Engineer: How does an antibody grip a surface where greasy side chains lie beside acidic ones and a stretch of exposed backbone? That is the problem at this site on an archaeal molybdopterin synthase sulfur carrier subunit.

The target sequence is: MKITVKFFSEHRKVIGKEKIEMNISRDTKISDVLNILTEEYPELDKLRRSTLVSLNHEYTEMNKILKENDELAFFPPVGGG

The starting antibody Fv is: VH: EVQLQESGAELMKPGASVKISCKATGYPFTKKDMEWIKQRPGHSLEWIGEIDPDDDDPYYNEKVKGKVTFTADASSNTAYMQLSSLTSEDSAVYYCAREQVFGQYWGQGTTLTVSS VL: DIELTQSPATLSVTPGDSVSLSCRASQSIDFKLHWYQQKSHESPRLLIKYMFVFMSGIPSRFSGSGSGTDFTLSINSVETEDFGVYFCQQSAEKPQTFGGGTKLDIK

Co-folded model of the target and the binder:
Amino acid sequence: MKITVKFFSEHRKVIGKEKIEMNISRDTKISDVLNILTEEYPELDKLRRSTLVSLNHEYTEMNKILKENDELAFFPPVGGG
Amino acid sequence: EVQLQESGAELMKPGASVKISCKATGYPFTKKDMEWIKQRPGHSLEWIGEIDPDDDDPYYNEKVKGKVTFTADASSNTAYMQLSSLTSEDSAVYYCAREQVFGQYWGQGTTLTVSS
Amino acid sequence: DIELTQSPATLSVTPGDSVSLSCRASQSIDFKLHWYQQKSHESPRLLIKYMFVFMSGIPSRFSGSGSGTDFTLSINSVETEDFGVYFCQQSAEKPQTFGGGTKLDIK
Repeated sequence: MKITVKFFSEHRKVIGKEKIEMNISRDTKISDVLNILTEEYPELDKLRRSTLVSLNHEYTEMNKILKENDELAFFPPVGGG
Repeated sequence: EVQLQESGAELMKPGASVKISCKATGYPFTKKDMEWIKQRPGHSLEWIGEIDPDDDDPYYNEKVKGKVTFTADASSNTAYMQLSSLTSEDSAVYYCAREQVFGQYWGQGTTLTVSS
Repeated sequence: DIELTQSPATLSVTPGDSVSLSCRASQSIDFKLHWYQQKSHESPRLLIKYMFVFMSGIPSRFSGSGSGTDFTLSINSVETEDFGVYFCQQSAEKPQTFGGGTKLDIK
């Protein structure tokens, strides 16, 4: 299944892109995606404690299961952000 | 287009040395490690090791220490693997491969035959 | 070194059958398990990276599952182009290692 992953602020700087597309298996969690991205981009590990996530423009938890065409975003805490 | 082009097949005698090349085209040679994989006929794949072409910094599987030497030439976008003191155990197809973000490229393989 | 044990060694099926190929690690490798396909006289082809990420152009009939030490590659409704040898690989620690392979043959 296909998802889009967007990156903001420090996460965007580490990835070097505003977004990527991933083709992932069913029942994949948001935390799985973050763990896989951290293997590909080890500098993300330094941001782990401050990483927030949104799913389809809504704040959510790392344990949510992704669905076809979901839009996932990773970003740091910013004032009221 | 990204390609990894390996040097041609080699027929060698026991005790000789051989140098296999892997040229990268359509992609910057630096930035990612080049990996080397061995496959003997009828056997699985064996990871030999890798080299960081930016630092010329090899890492070898302990099982091949002393047998294999990796080098890289950034000016020609080419990685090299030299095998020394050849025996029949070295007869195999040797692949170079390069990691991409969620991807991988493989050379076509170099067949090495060591025969009396 | 982490040993990967694949089973069965050979699997003979008719096109349209569904199959599962097993890979077991000698210690936990978390999600760092990858699947390859190799056809006669060709370089290996990466199918699935990190158990969950499909490479471009891989048909939806392929799926990966498992965790820790037990991993499965499933093919739903095998097609003639799927016959070949399948390898698993771990990247959790160096030296990286491959399983012994499962040959998927036409019956």

Analyst: Covering nonpolar surface is generally favorable, but polar groups that lose their water need new partners. Here a target helix presents Ile36 and Leu37 beside Glu39 and Glu40, and a nearby strand runs through Met22 and Asn23 into a loop at Ser25. All structures and outcomes are computed rather than measured, with each effect drawn from a comparison of predicted interfaces. Antibody residues carry a VH or VL label, and numbering is sequential along each chain.

Engineer: What happens with proline in place of VL Phe31 and asparagine in place of VL Tyr50?

Analyst: The design ranks far lower than the start. VL Phe31, in CDR-L1, originally rests against target Asn35, Ile36 and Glu39, while VL Tyr50, in CDR-L2, covers the same helix and hydrogen bonds to Glu40. The mutant has no reliable predicted placement, and the two effects cannot be separated.

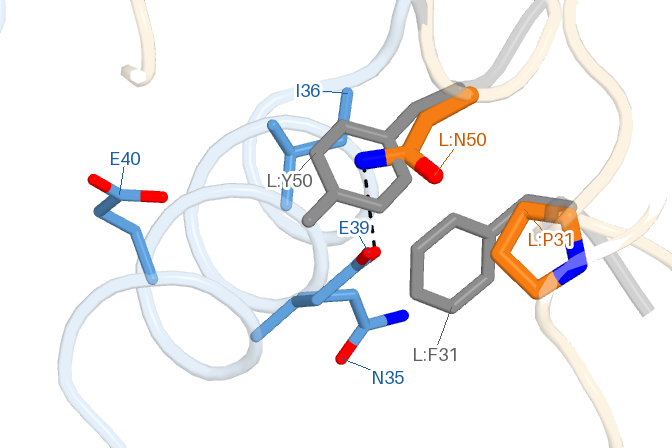
Proline in place of VL Phe31 and asparagine in place of VL Tyr50, with old side chains gray, new ones orange, and target Asn35, Ile36, Glu39 and Glu40 blue. The close-ups each come from a single predicted structure, whose polar contacts are dashed; the description keeps to bonds found in a majority of the models.

Engineer: And tyrosine in place of VL Lys32?

Analyst: It is far less likely to bind, by the model. This CDR-L1 lysine forms a salt bridge with target Glu39. No dependable arrangement emerges with tyrosine, plausibly because a neutral ring cannot balance that charge.

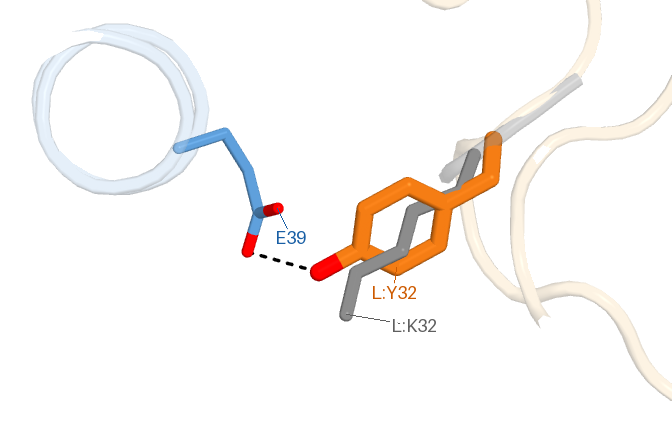
Tyrosine in place of VL Lys32, with target Glu39.

Engineer: What about proline in place of VL Lys49, with tyrosine in place of VL Phe52?

Analyst: The pair is predicted to destabilize the complex greatly. VL Lys49, in the framework, pairs with target Glu40, while VL Phe52, in CDR-L2, touches Asp32 and Ile36 and bonds backbone to backbone with Ser25. The new contacts are uncertain. Lost charge, a constrained backbone or the larger ring could each contribute.

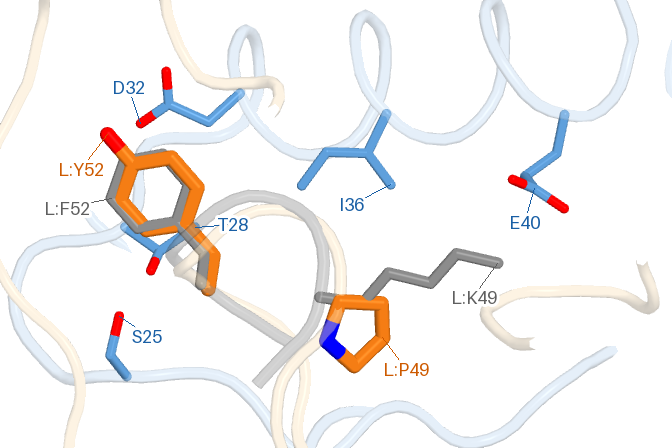
Proline in place of VL Lys49 and tyrosine in place of VL Phe52, with target Ser25, Asp32, Ile36 and Glu40.

Engineer: How does lysine fare in place of VH Phe102?

Analyst: It ranks far lower. The CDR-H3 phenylalanine nestles among target Met22, Ile36, Leu37 and Glu40, with a backbone hydrogen bond to Glu40. Lysine finds no lasting contact, suggesting that charge suits this largely greasy patch poorly. VH Val101 also leaves target Tyr41, and VL Tyr50 loses its hydrogen bond.

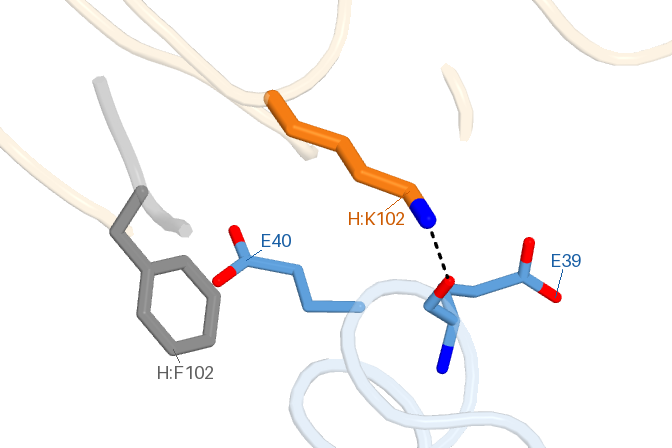
Lysine in place of VH Phe102, with target Glu39 and Glu40 and the old binder overlaid on the new pose.

Engineer: Suppose there is phenylalanine in place of VH Gln100 and proline in place of VL Lys32?

Analyst: Binding is much less likely, by the model. VH Gln100 only grazes target Glu40 beforehand, whereas VL Lys32 supplies the salt bridge to Glu39. Losing that bridge may matter, but the mutant cannot be placed with confidence, and either mutation could be responsible.

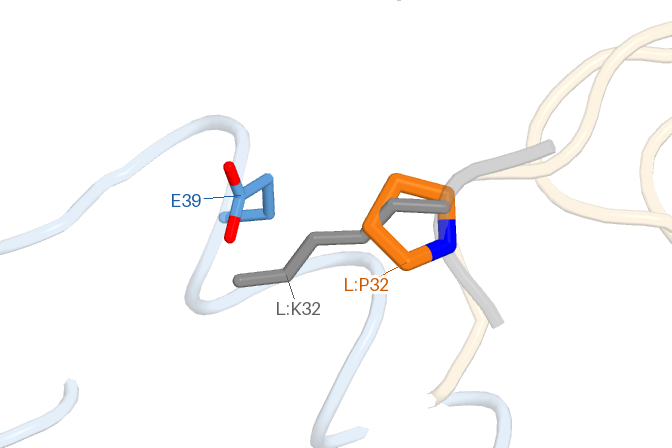
Proline in place of VL Lys32, with target Glu39.

Engineer: And alanine in place of VH Val101?

Analyst: The ranking is about the same, so the start remains the current lead. Valine leans on target Tyr41, while alanine merely brushes Glu40 and Tyr41. That CDR-H3 contact appears to contribute little.

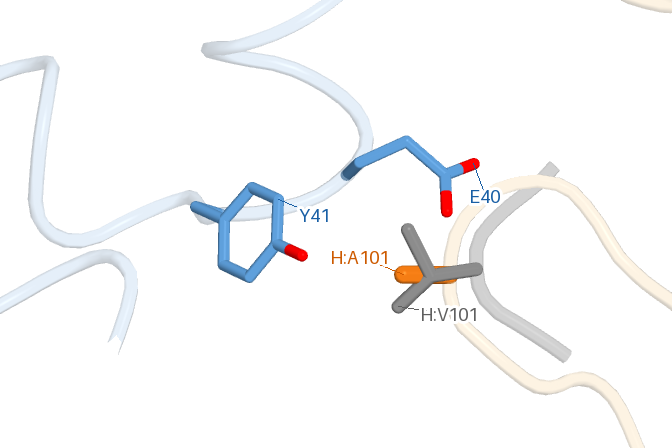
Alanine in place of VH Val101, with target Glu40 and Tyr41.

Engineer: What does serine do in place of VL Phe52?

Analyst: It is predicted to stabilize the complex, and this design becomes the current lead. Serine gives up the ring's contacts with target Asp32 and Ile36 but keeps the backbone hydrogen bond with Ser25. Perhaps the bulky ring costs more to accommodate than its packing returns.

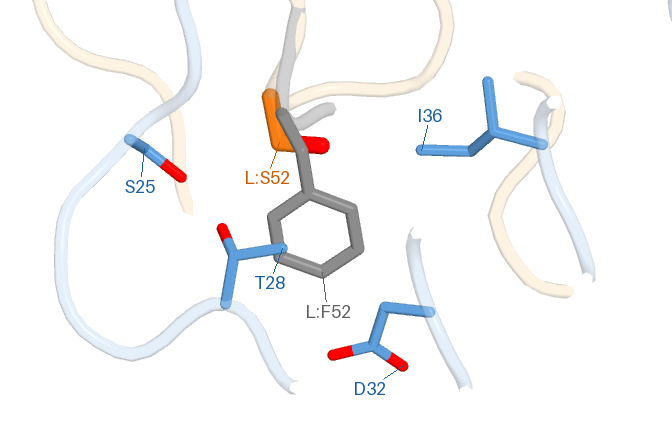
Serine in place of VL Phe52, with target Ser25, Thr28, Asp32 and Ile36.

Engineer: What about leucine in place of both VL Ser52 and VL Val53?

Analyst: This ranks higher, and both mutations carry forward. VL Leu52 keeps the backbone bond and adds packing against target Ser25 and Asp32. VL Leu53 retains valine's contact with Ile36 and also reaches Met22, while VH Phe102 shifts from Ile36 to Ile20. Fuller coverage of the nonpolar surface between strand and helix may explain the gain, though neither leucine can be credited alone.

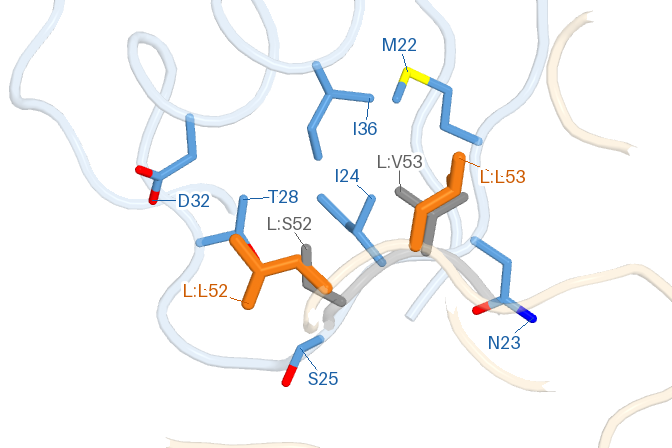
Leucine in place of VL Ser52 and VL Val53, with target residues including Met22, Ser25, Asp32 and Ile36.

Engineer: And phenylalanine in place of VL Leu52?

Analyst: That design is less likely to bind than the current lead, by the model. The ring keeps the backbone bond and the Asp32 contact, trading packing on target Ser25 for Thr28 and Ile36. Again, aromatic bulk seems a poor fit here.

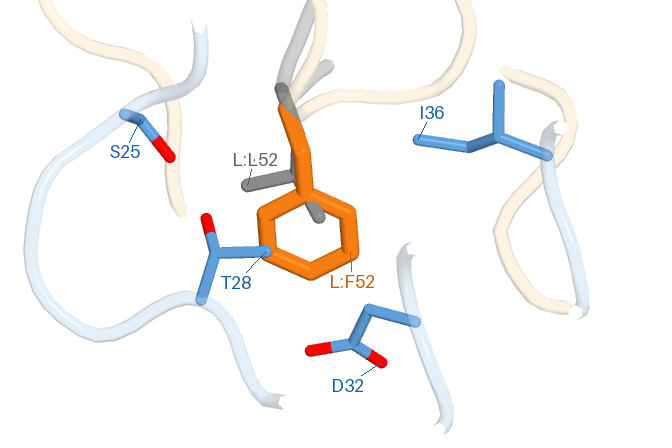
Phenylalanine in place of VL Leu52, with target Ser25, Thr28, Asp32 and Ile36.

Engineer: How about phenylalanine in place of VL Lys49?

Analyst: A large destabilization is predicted. Phenylalanine cannot replace the salt bridge to target Glu40, and no trustworthy binding geometry remains. This framework position probably needs its positive charge.

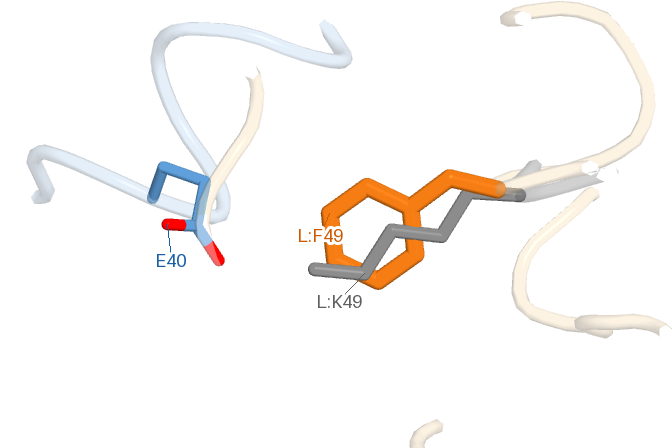
Phenylalanine in place of VL Lys49, with target Glu40.

Engineer: What follows from isoleucine in place of VL Leu52?

Analyst: It ranks about level, so leucine stays. Isoleucine keeps the interactions with target Ser25 and exchanges Asp32 for Thr28 and Ile36. Phenylalanine also touches those residues, so its penalty probably reflects size or shape more than those contacts themselves.

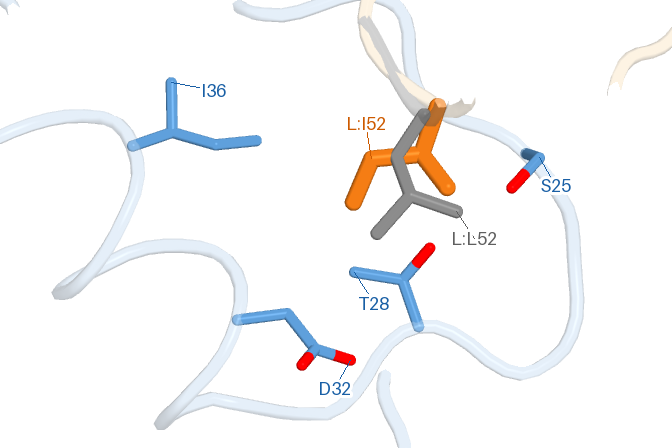
Isoleucine in place of VL Leu52, with target Ser25, Thr28, Asp32 and Ile36.

Engineer: And valine in place of VL Tyr50?

Analyst: By the model, binding becomes far less likely. Tyrosine spans target Ile36, Glu39 and Glu40 and hydrogen bonds to Glu40. Valine has neither that reach nor a hydroxyl, which may be why the antibody finds no convincing position.

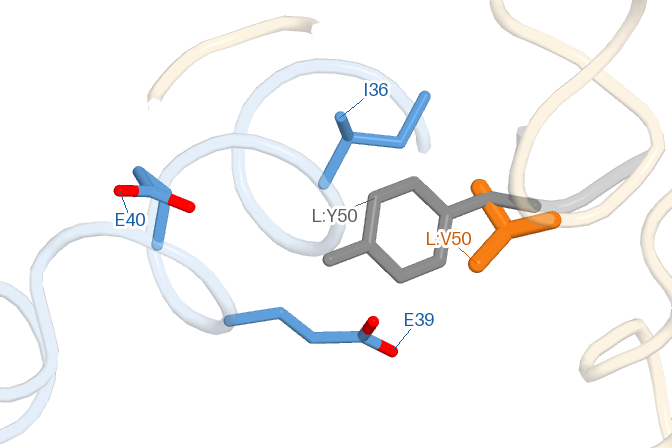
Valine in place of VL Tyr50, with target Ile36, Glu39 and Glu40.

Engineer: How does leucine fare in place of VL Phe54?

Analyst: It is predicted to stabilize the complex and joins the current lead. Like the ring, this CDR-L2 leucine lies along target Asn23, Ile24 and Ser25 and bonds to the Asn23 backbone. Elsewhere, hydrogen bonds involving backbone appear from VL Leu52 to Ser25, VL Ile58 to Asn23 and VL Ser63 to Arg26, while VL Phe31 loses Ile36. The smaller side chain may let VL settle closer to the strand and loop.

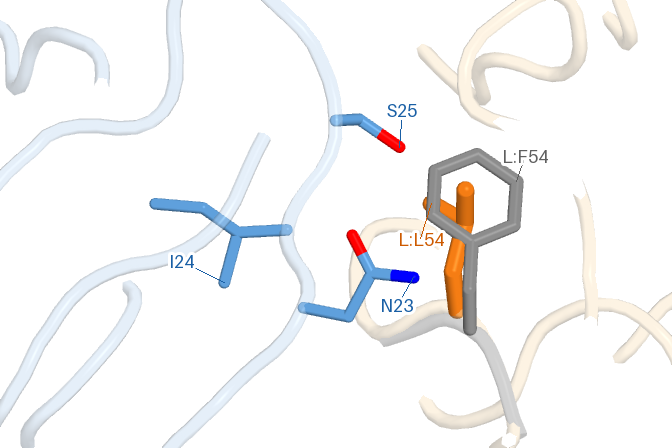
Leucine in place of VL Phe54, with target Asn23, Ile24 and Ser25.

Engineer: What about glutamine in place of VL Leu53?

Analyst: The design ranks far lower. Glutamine still touches target Ile36 but loses Met22. VH Phe102 also parts from Ile20 and Met22, and VH Val101 from Tyr41. A polar amide seems to unsettle the nonpolar cluster that both antibody chains share.

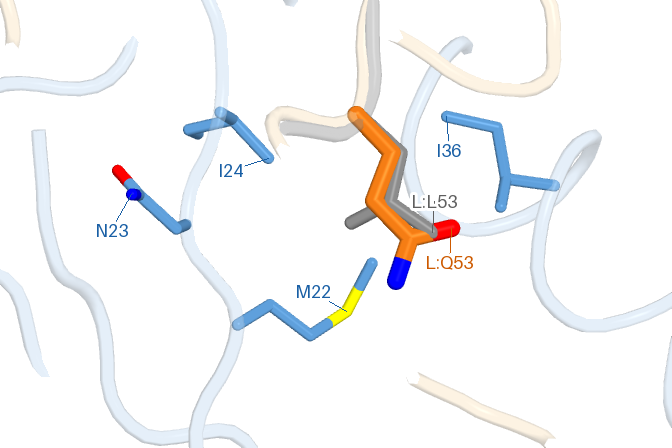
Glutamine in place of VL Leu53, with target Met22, Asn23, Ile24 and Ile36.

Engineer: And phenylalanine in place of VL Tyr50, with asparagine in place of VL Leu52?

Analyst: Together they are predicted to destabilize the complex severely. VL Phe50 still covers target Ile36 and Glu39 but loses Glu40, hydrogen bond included. VL Asn52 bonds to Ser25 and touches Thr28 and Asp32. Meanwhile, VH Val101 slides from Tyr41 to the glutamates, and VH Phe102 loses Ile20 and Leu37. The missing hydroxyl is a plausible cause, but its effect is not isolated.

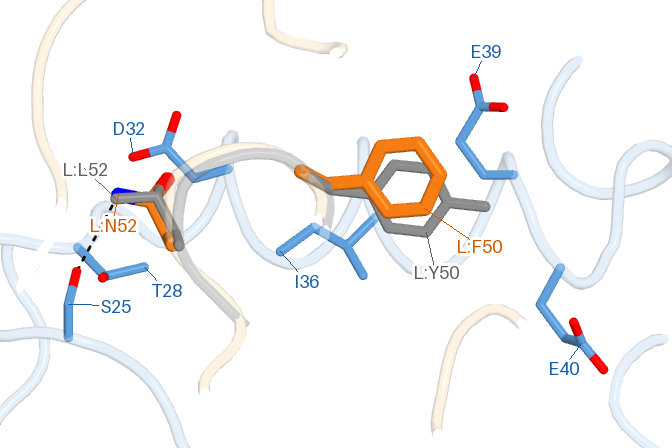
Phenylalanine in place of VL Tyr50 and asparagine in place of VL Leu52, with target residues including Ser25, Asp32, Ile36 and Glu40.

Engineer: What does alanine do in place of VH Phe102?

Analyst: It ranks lower. The ring reaches target Ile20, Met22, Leu37 and Glu40, whereas alanine only skims Glu40, and VH Val101 loses Tyr41 too. A methyl group is presumably too small to cover the patch.

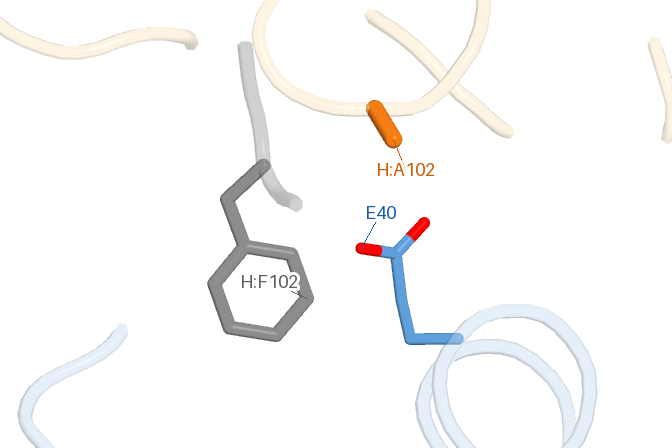
Alanine in place of VH Phe102, with target Glu40 and the old binder overlaid on the new pose.

Engineer: How about lysine in place of VL Leu53?

Analyst: This design is far less likely to bind, by the model. Lysine preserves contact with target Met22 and Ile36, and VL Leu52 gains Thr28, but VH Phe102 loses Met22 and its hold on Glu40. Lysine's hydrocarbon stem may imitate leucine while its charge disturbs the neighboring packing.

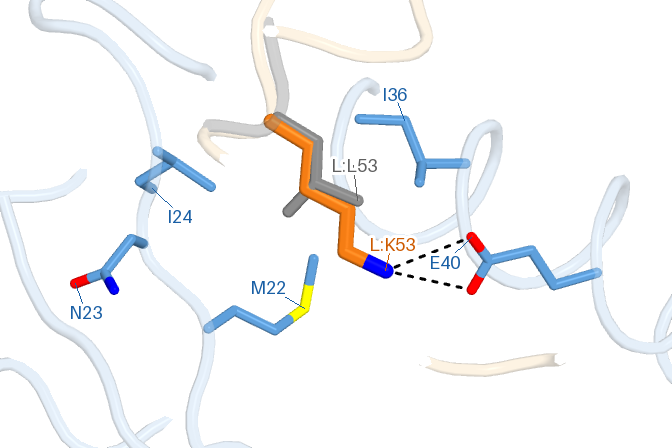
Lysine in place of VL Leu53, with target residues including Met22, Ile36 and Glu40.

Engineer: And asparagine in place of VL Met51?

Analyst: The ranking is essentially unchanged, and methionine stays. Either residue makes only glancing contact with target Ser25, so this CDR-L2 side chain appears peripheral.

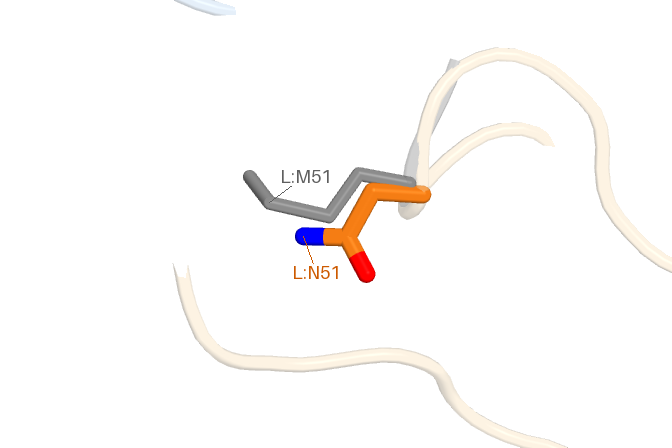
Asparagine in place of VL Met51, with no target residue close enough to be drawn.

Engineer: Which design is best overall?

Analyst: The one with leucine in place of VL Phe52, VL Val53 and VL Phe54. It ranks far higher than the start, and its interface is predicted with confidence.

Its sequence is: VH: EVQLQESGAELMKPGASVKISCKATGYPFTKKDMEWIKQRPGHSLEWIGEIDPDDDDPYYNEKVKGKVTFTADASSNTAYMQLSSLTSEDSAVYYCAREQVFGQYWGQGTTLTVSS VL: DIELTQSPATLSVTPGDSVSLSCRASQSIDFKLHWYQQKSHESPRLLIKYMLLLMSGIPSRFSGSGSGTDFTLSINSVETEDFGVYFCQQSAEKPQTFGGGTKLDIK

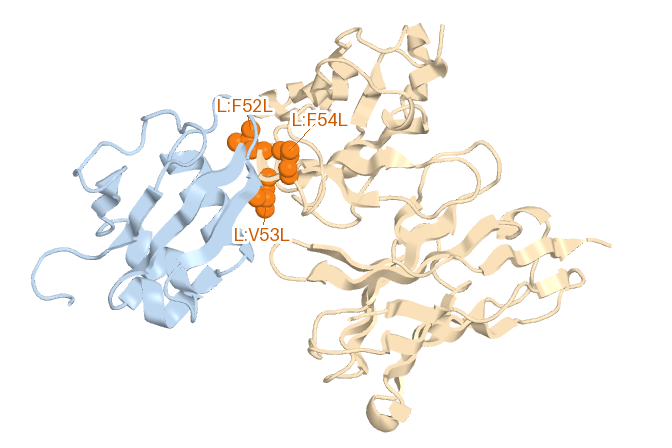
The whole final complex, with the target pale blue, the binder pale orange and side chains that differ from the start as orange spheres.

Engineer: So what does this target want from a binder?

Analyst: At the helix, the predictions favor positive partners for the acids, VL Lys32 for target Glu39 and VL Lys49 for Glu40, with VL Tyr50 providing a broad ring and a hydrogen bond. Around target Met22, they favor substantial nonpolar side chains, as in VH Phe102 and VL Leu53.

Along the strand and loop, they favor backbone hydrogen bonds to target Asn23 and Ser25 from residues less bulky than phenylalanine: leucine or isoleucine at VL position 52, where even serine outranks the ring, and leucine at VL position 54. VH Val101 tolerates alanine, and VL Met51 tolerates asparagine. The predictions argue against removing either salt bridge, shrinking VL Tyr50 or VH Phe102, and putting polar or charged groups into the nonpolar center.